# A minibinder against an Arthrobacter ArsR family regulator

The target is an ArsR family transcriptional regulator from Arthrobacter. The binding site runs along one of its helices and extends to a neighboring helix and nearby strands. The binder is a helical miniprotein of 80 residues. Nothing here is measured in a lab: the structures are predicted, and each effect is a computed judgment of the interface.

Target sequence: MENPVTRAKTPSTVPAQRPPWTFLTNHGHVLLAVTANSRALVEDIAATVGITARATLHILADLEDAGYLQRVREGRRTRYVVQPTQHFRHPATAHQEIGALLAIFTPTNVTPPKESS

Starting binder: SRLRQRRIEMLFLRELARRNPEYREVGRLYAEYYERYDAAAPRGEPELTPFQREIERLLDRVVDENADDYWDAVSRSRRQ

Predicted structure:
Amino acid sequence: MENPVTRAKTPSTVPAQRPPWTFLTNHGHVLLAVTANSRALVEDIAATVGITARATLHILADLEDAGYLQRVREGRRTRYVVQPTQHFRHPATAHQEIGALLAIFTPTNVTPPKESS
Amino acid sequence: SRLRQRRIEMLFLRELARRNPEYREVGRLYAEYYERYDAAAPRGEPELTPFQREIERLLDRVVDENADDYWDAVSRSRRQ
């Protein structure tokens, strides 16, 4: 039996379950989400992290204010530029660049190709 | 905090309504939301009514449709 069918009926009003704690804050998860998609819509970031659009925008503003990302307006769309050389904020990890965290979740390990002449 | 959050959202809606009068009603509903909230709040955080939950959903949609303006409002509030 590969996958027992759970017949639990989830009432429409029951919120999605989230673990009581996680290793990363919502700020970390938002930063990872925009790193993975520099043109992500706020609603998609919010859905990925499991928070509201308002909470997402507060976090994005925090990240921009601290220098971890910048907004670039491209017509009616927004693109995010992440600054991987910025350091962690907590004194215990402030010697590390945030790029070290971002690299953990980067699936690519290819050697960069040389630019053609 | 809640007081700072409320101030940000009221300023956001006021600025939005100046540029697009159809948002004026959203700002009015949000002000009514907090008049009722303040009447209930002296004993800690009140449970929201179904009406207030609908206003929260409306606000989330308006913010999503105007994300850059909301982001600007948040950022400006941090510099004041």
């Amino acid at each position: 039996m590969e996958n027992p069918v759970t017949r639990a009926k989830t009432p429409s009003t029951v919120p999605a379950q989230r673990p009581p704690w996680t290793f990363l804050t919502n700020h970390g998860h938002v930063l990872l989400a925009v790193t993975a998609n520099s043109r992500a819509l706020v609603e998609d970031i919010a859905a990925t992290v499991g928070i509201t659009a308002r909470a997402t925008l507060h976090i994005l503003a925090d990240l921009e204010d601290a220098g971890y990302l910048q907004r670039v307006r491209e017509g009616r769309r927004t693109r995010y530029v992440v600054q991987p050389t910025q350091h962690f904020r907590h004194p215990a990890t402030a010697h590390q660049e945030i790029g070290a965290l971002l690299a953990i979740f980067t699936p690519t390990n290819v050697t960069p190709p040389k630019e053609s002449s | 905090s809640r007081l700072r959050q409320r101030r940000i959202e009221m300023l956001f809606l006021r600025e939005l309504a100046r540029r697009n009068p159809e948002y004026r009603e959203v700002g009015r509903l949000y002000a009514e939301y907090y008049e009722r909230y303040d009447a209930a709040a002296p004993r800690g955080e009140p449970e929201l009514t179904p009406f207030q939950r609908e206003i929260e959903r409306l606000l989330d949609r308006v913010v999503d449709e105007n994300a850059d303006d909301y982001w600007d409002a948040v950022s400006r509030s941090r510099r004041q």

In the starting model, the binder's fourth helix lies against target Leu57, His58 and Ala61, while side chains from its first and third helices gather around target Arg54.

## The charged flanks of the fourth helix

The first candidate, R78L, is predicted to bind worse than the starting design, which remains the parent sequence, the best design so far. Binder Arg78 forms a salt bridge with target Asp62, hydrogen bonds to the His58 backbone and rests against Ala61. Leucine exchanges all this for a contact with target Asp65, probably a poor trade on such an acidic patch.

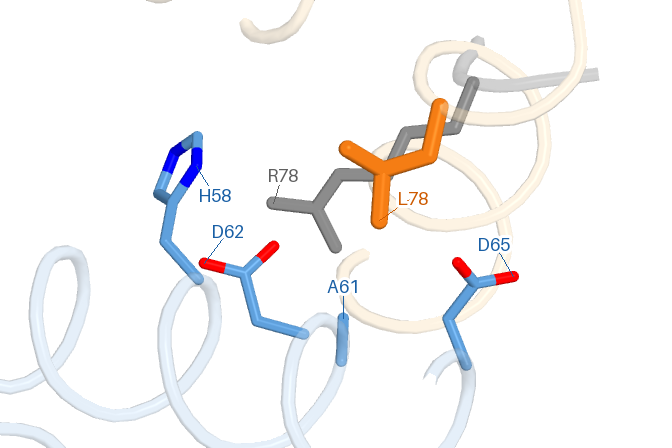
R78L near target His58, Ala61, Asp62 and Asp65, with the old side chain gray, the new one orange and target residues blue. Only one of the repeated predictions is pictured each time, with dashes for its possible hydrogen bonds; the description keeps to bonds found in a majority of the models.

D68L is computed to be unfavorable and is set aside. Binder Asp68 reaches the target's strands, pairing with Arg71 and Arg73 and hydrogen bonding to Thr78. Leucine only grazes target Arg73 and Arg76, suggesting that this basic surface is better served by a negative charge.

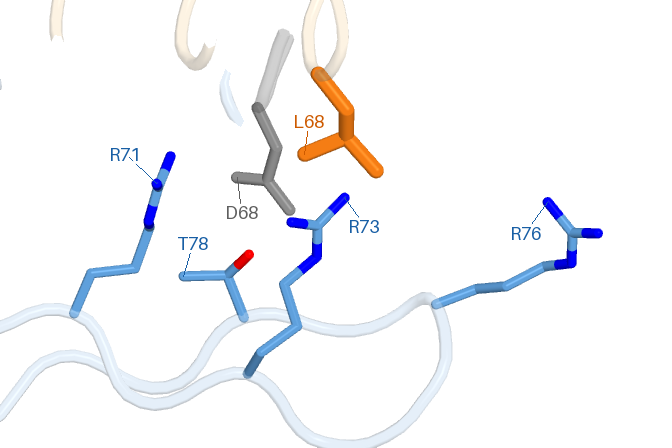
D68L with target Arg71, Arg73, Arg76 and Thr78.

## Around target Arg54

For Y70R, the predicted effect is strongly negative. Binder Tyr70, on the fourth helix, lies across target Arg54, Leu57 and His58 and hydrogen bonds to the histidine. The candidate cannot be placed reliably on the target, so any explanation is tentative, but it both removes a broad ring and brings a positive charge near Arg54.

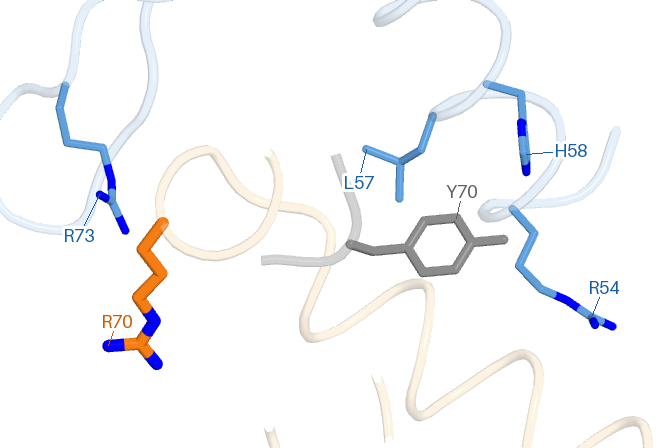
Y70R overlaid on the parent pose, with target Arg54, Leu57, His58 and Arg73.

The third-helix mutation D60W is predicted to bind far worse. Binder Asp60 makes a salt bridge with target Arg54, and with tryptophan there is no trustworthy model of the complex. Lost charge, added bulk or both could be responsible. The parent sequence is unchanged.

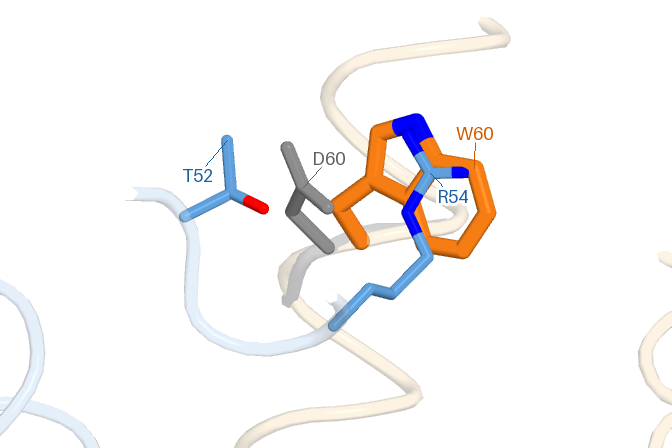
D60W overlaid on the parent pose, beside target Thr52 and Arg54.

## Packing along the target helix

W71L is computed to be unfavorable. Binder Trp71, on the fourth helix, covers target Leu57, Leu60 and Ala61, extends to Leu69, Arg71 and Tyr80, and hydrogen bonds to Glu64. Leucine retains the central packing but loses Leu69, Tyr80 and the bond to Glu64. Hydrophobicity alone appears to supply only part of what tryptophan offers.

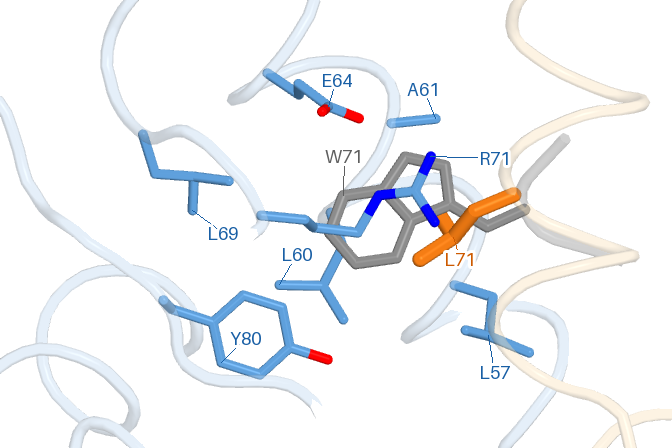
W71L among target Leu57, Leu60, Ala61, Glu64, Leu69, Arg71 and Tyr80.

With W71Q, the predicted effect is negative and large. The binder's placement becomes too uncertain to read contacts from. Glutamine can donate a hydrogen bond, but its small polar amide probably cannot replace a ring against the target's leucines.

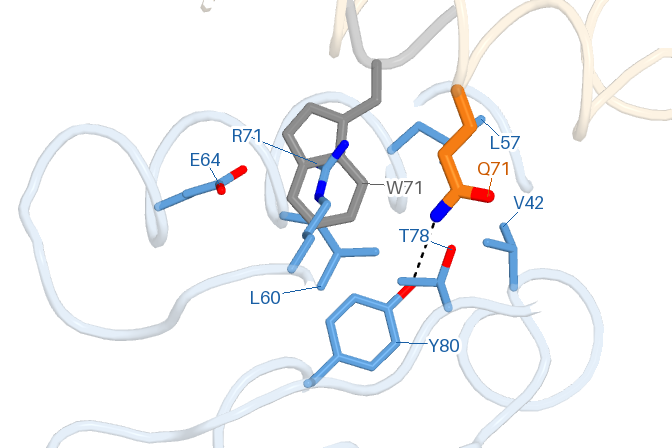
W71Q with target residues including Leu57, Leu60, Glu64 and Arg71.

Candidate W71K is predicted to bind much worse. Lysine could in principle pair with target Glu64, yet no dependable arrangement emerges. A flexible, charged chain is likely a poor cover for the nonpolar surface beneath the tryptophan.

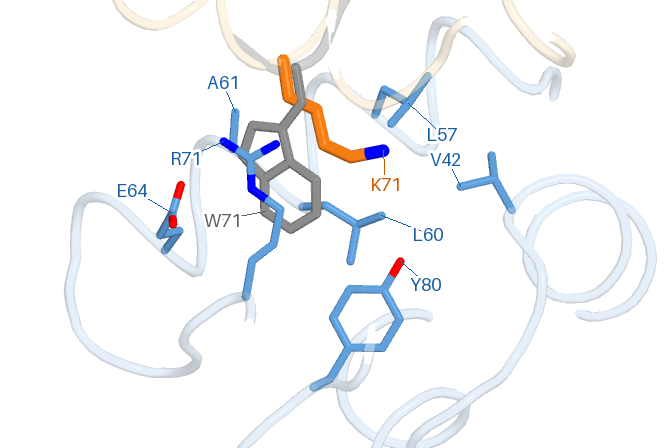
W71K overlaid on the parent pose, near target Leu57, Leu60, Ala61 and Glu64.

The predicted effect of W71F is negative. Phenylalanine keeps a ring against target Leu57, Leu60, Ala61 and Arg71, but reaches less far and cannot hydrogen bond to Glu64. Binder Ala67 also leaves target Leu57, and binder Asp68 loses its hydrogen bonds to target Arg71 and Thr78. An aromatic ring by itself seems insufficient to match the parent sequence.

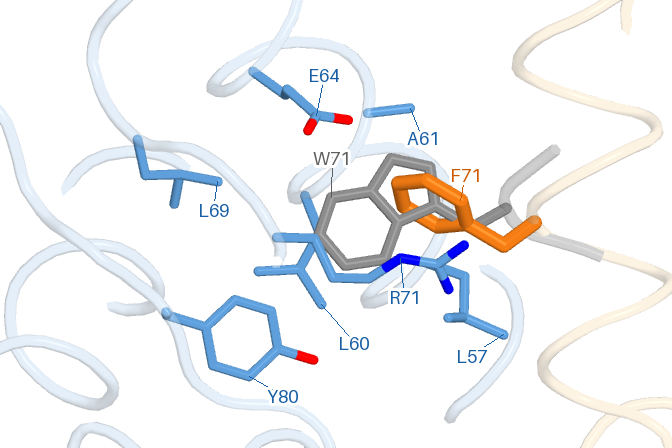
W71F facing target Leu57, Leu60, Ala61, Glu64 and Arg71.

V63W, on the third helix, is computed to be highly unfavorable. Binder Val63 sits against target Arg54, whereas the candidate has no convincing position on the target. A plausible reading is that a space suited to valine cannot hold an indole ring. The starting design is still the parent sequence.

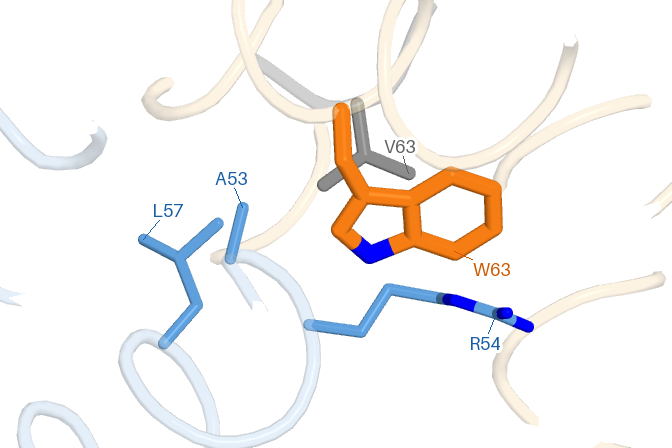
V63W overlaid on the parent pose, with target Ala53, Arg54 and Leu57.

Candidate W71Y is predicted to bind better and becomes the parent sequence. Tyrosine packs against target Leu57, Leu60, Ala61 and Arg71, preserves the hydrogen bond to Glu64 and adds another to the Leu60 backbone. A ring tipped with a hydroxyl seems to suit this nonpolar patch and its polar rim, even without touching Leu69 or Tyr80.

Shifts elsewhere may also matter. Binder Glu9, Asp60 and Asp64 gain packing with target Arg54, Thr52 and Ala53, respectively. Binder Asp68 loses the same hydrogen bonds as in W71F, so that loss alone is unlikely to explain the phenylalanine result.

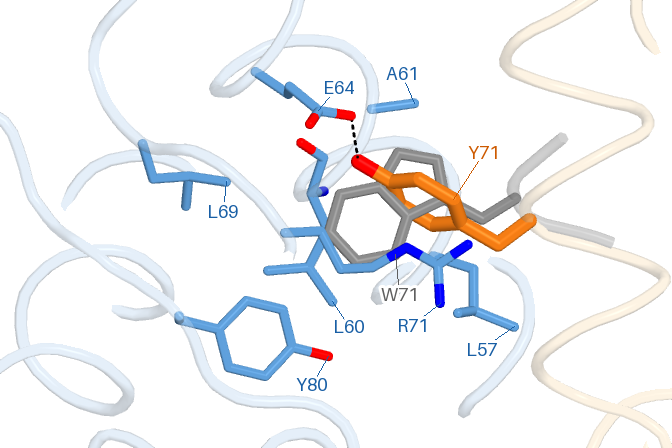
W71Y among target Leu57, Leu60, Ala61, Glu64, Leu69, Arg71 and Tyr80.

## Near target Glu43, His58 and Glu64

D64L is computed to be favorable and joins W71Y in the parent sequence. Binder Asp64, on the third helix, touches target Ala53 but sits close to the similarly charged Glu43. Leucine packs against target Val42, Glu43 and Ala53. The gain probably reflects relief of repulsion together with new nonpolar contact, though this mutation cannot separate them.

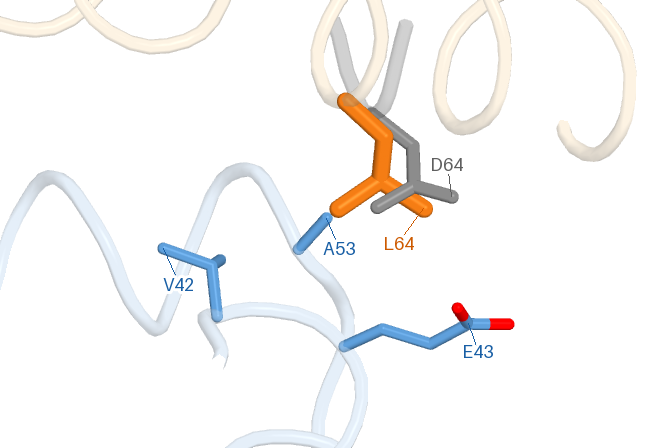
D64L beside target Val42, Glu43 and Ala53.

For Q5W, on the first helix, the predicted effect is neutral, and glutamine stays. In the current parent sequence, binder Gln5 only brushes target Arg54 and His58. Tryptophan settles against target Ala55 and His58, showing that extra contact need not improve a prediction.

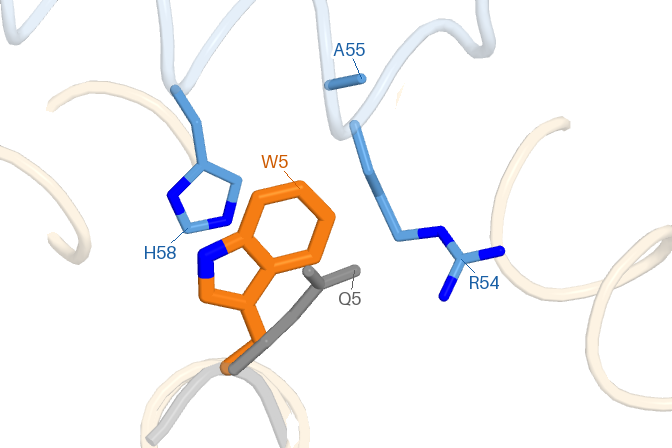
Q5W with target Arg54, Ala55 and His58.

Y71E is predicted to bind worse and is dropped. Glutamate still touches target Leu57 and finds a salt bridge with Arg73, but gives up the packing on Leu60, Ala61 and Arg71 and the bond to Glu64. Nearby, binder Asp68 loses its salt bridge with target Arg71, and binder Ala67 and Val74 lose packing. New contacts from binder Ile8 and Asp60 apparently do not make up for the loosened fourth helix.

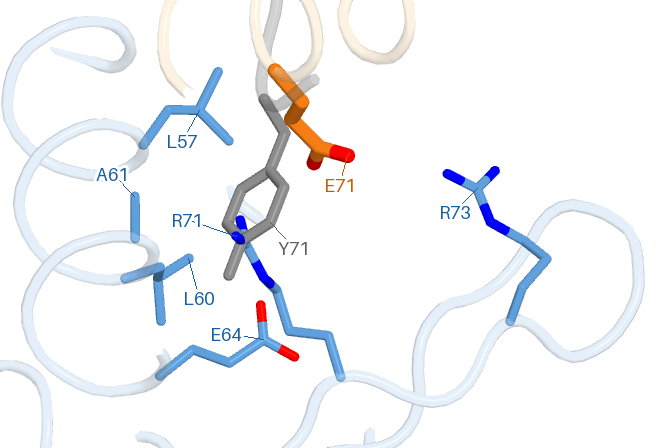
Y71E with target Leu57, Leu60, Ala61, Glu64, Arg71 and Arg73.

## The binder's first and third helices

L59Y has a negative predicted effect, so leucine is retained on the third helix. Either side chain rests against target Arg54. With tyrosine, binder Glu9 loses its salt bridge to that arginine and binder Val74 leaves target Ala61, while binder Gln5 and Arg78 gain polar contacts with target His58 and Asp65. These mixed changes do not clearly explain the result.

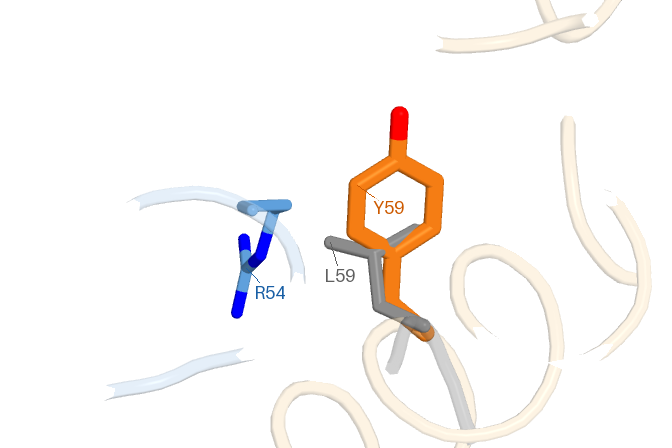
L59Y next to target Arg54.

E9G, on the first helix, is predicted to bind better and is carried forward with D64L/W71Y. Binder Glu9 packs against target Arg54 and forms a salt bridge with it, whereas glycine makes no persistent contact. The contacts do not account for the gain. Binder Glu56 and Asp60 also pair with Arg54, which may make Glu9 dispensable.

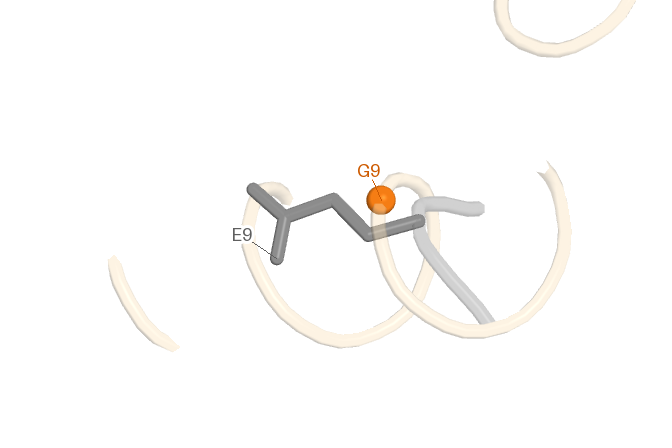
E9G, with the previous binder overlaid on the new pose and no target residue close enough to draw.

Candidate E65Q is computed to be about neutral and is not kept. Neither side chain at this third-helix position engages the target consistently, which fits the outcome. Binder Arg78 loses its hydrogen bond to the backbone of target His58 without evident cost.

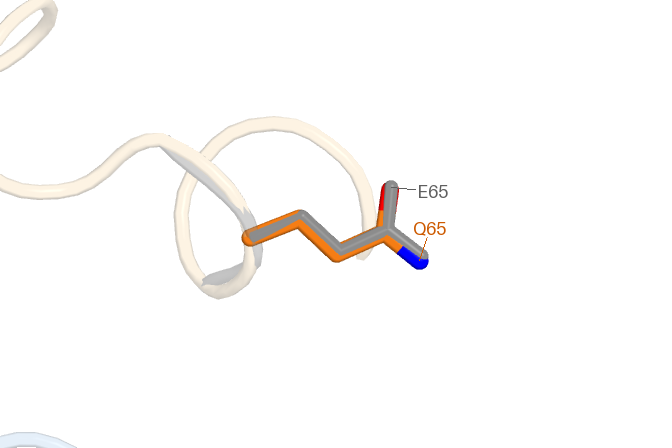
E65Q, with no target residue near enough to show.

## The patch beside target Glu64

Y71F is predicted to bind worse, and the parent sequence keeps tyrosine. Both rings contact target Leu57, Leu60, Ala61 and Arg71, but phenylalanine lacks the hydrogen bond to Glu64. Because only a hydroxyl is removed and no other contact changes, that bond is the likely source of the difference.

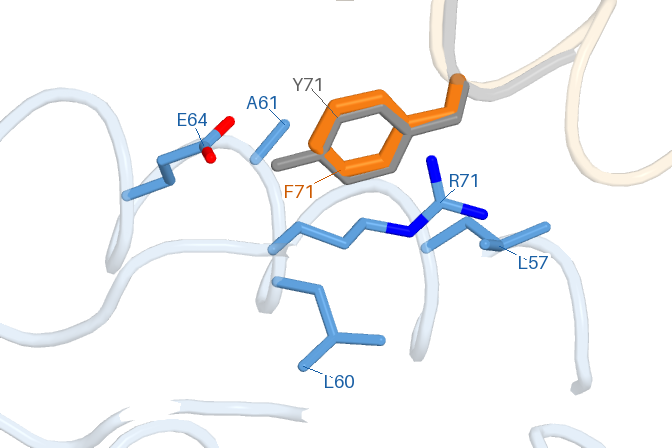
Y71F with target Leu57, Leu60, Ala61, Glu64 and Arg71.

## The whole interface

The best design carries E9G/D64L/W71Y. It is predicted to bind far better than the starting binder, and its interface is modelled with confidence.

Final sequence: SRLRQRRIGMLFLRELARRNPEYREVGRLYAEYYERYDAAAPRGEPELTPFQREIERLLDRVVLENADDYYDAVSRSRRQ

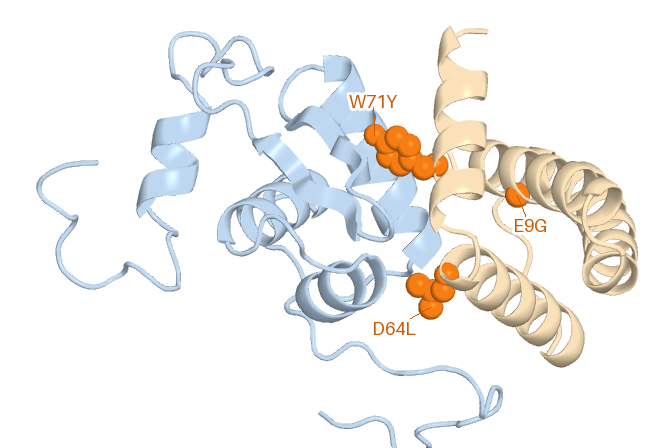
The final complex, with the target pale blue, the binder pale orange and side chains that differ from the start as orange spheres.

The predictions favor a fourth helix that combines aromatic packing with complementary charges. Binder position 71 does best with a ring that covers target Leu57, Leu60 and Ala61 while donating a hydrogen bond to Glu64, with tyrosine ahead of tryptophan. Beside it, binder Tyr70 spans target Arg54, Leu57 and His58. On the flanks, an acid is favored at binder position 68, facing target Arg71 and Arg73, and arginine at 78, facing target Asp62.

On the third helix, the predictions favor aspartate at 60 and modest aliphatic side chains at 59 and 63, all around target Arg54, with leucine at 64 near target Glu43 and Ala53. Binder position 9 needs no target contact. The choices to avoid are bulky aromatics at binder positions 59, 60 and 63, arginine at 70, an acid facing target Glu43, leucine in place of the charges at 68 and 78, and a side chain at 71 that lacks either the ring or the hydrogen bond donor.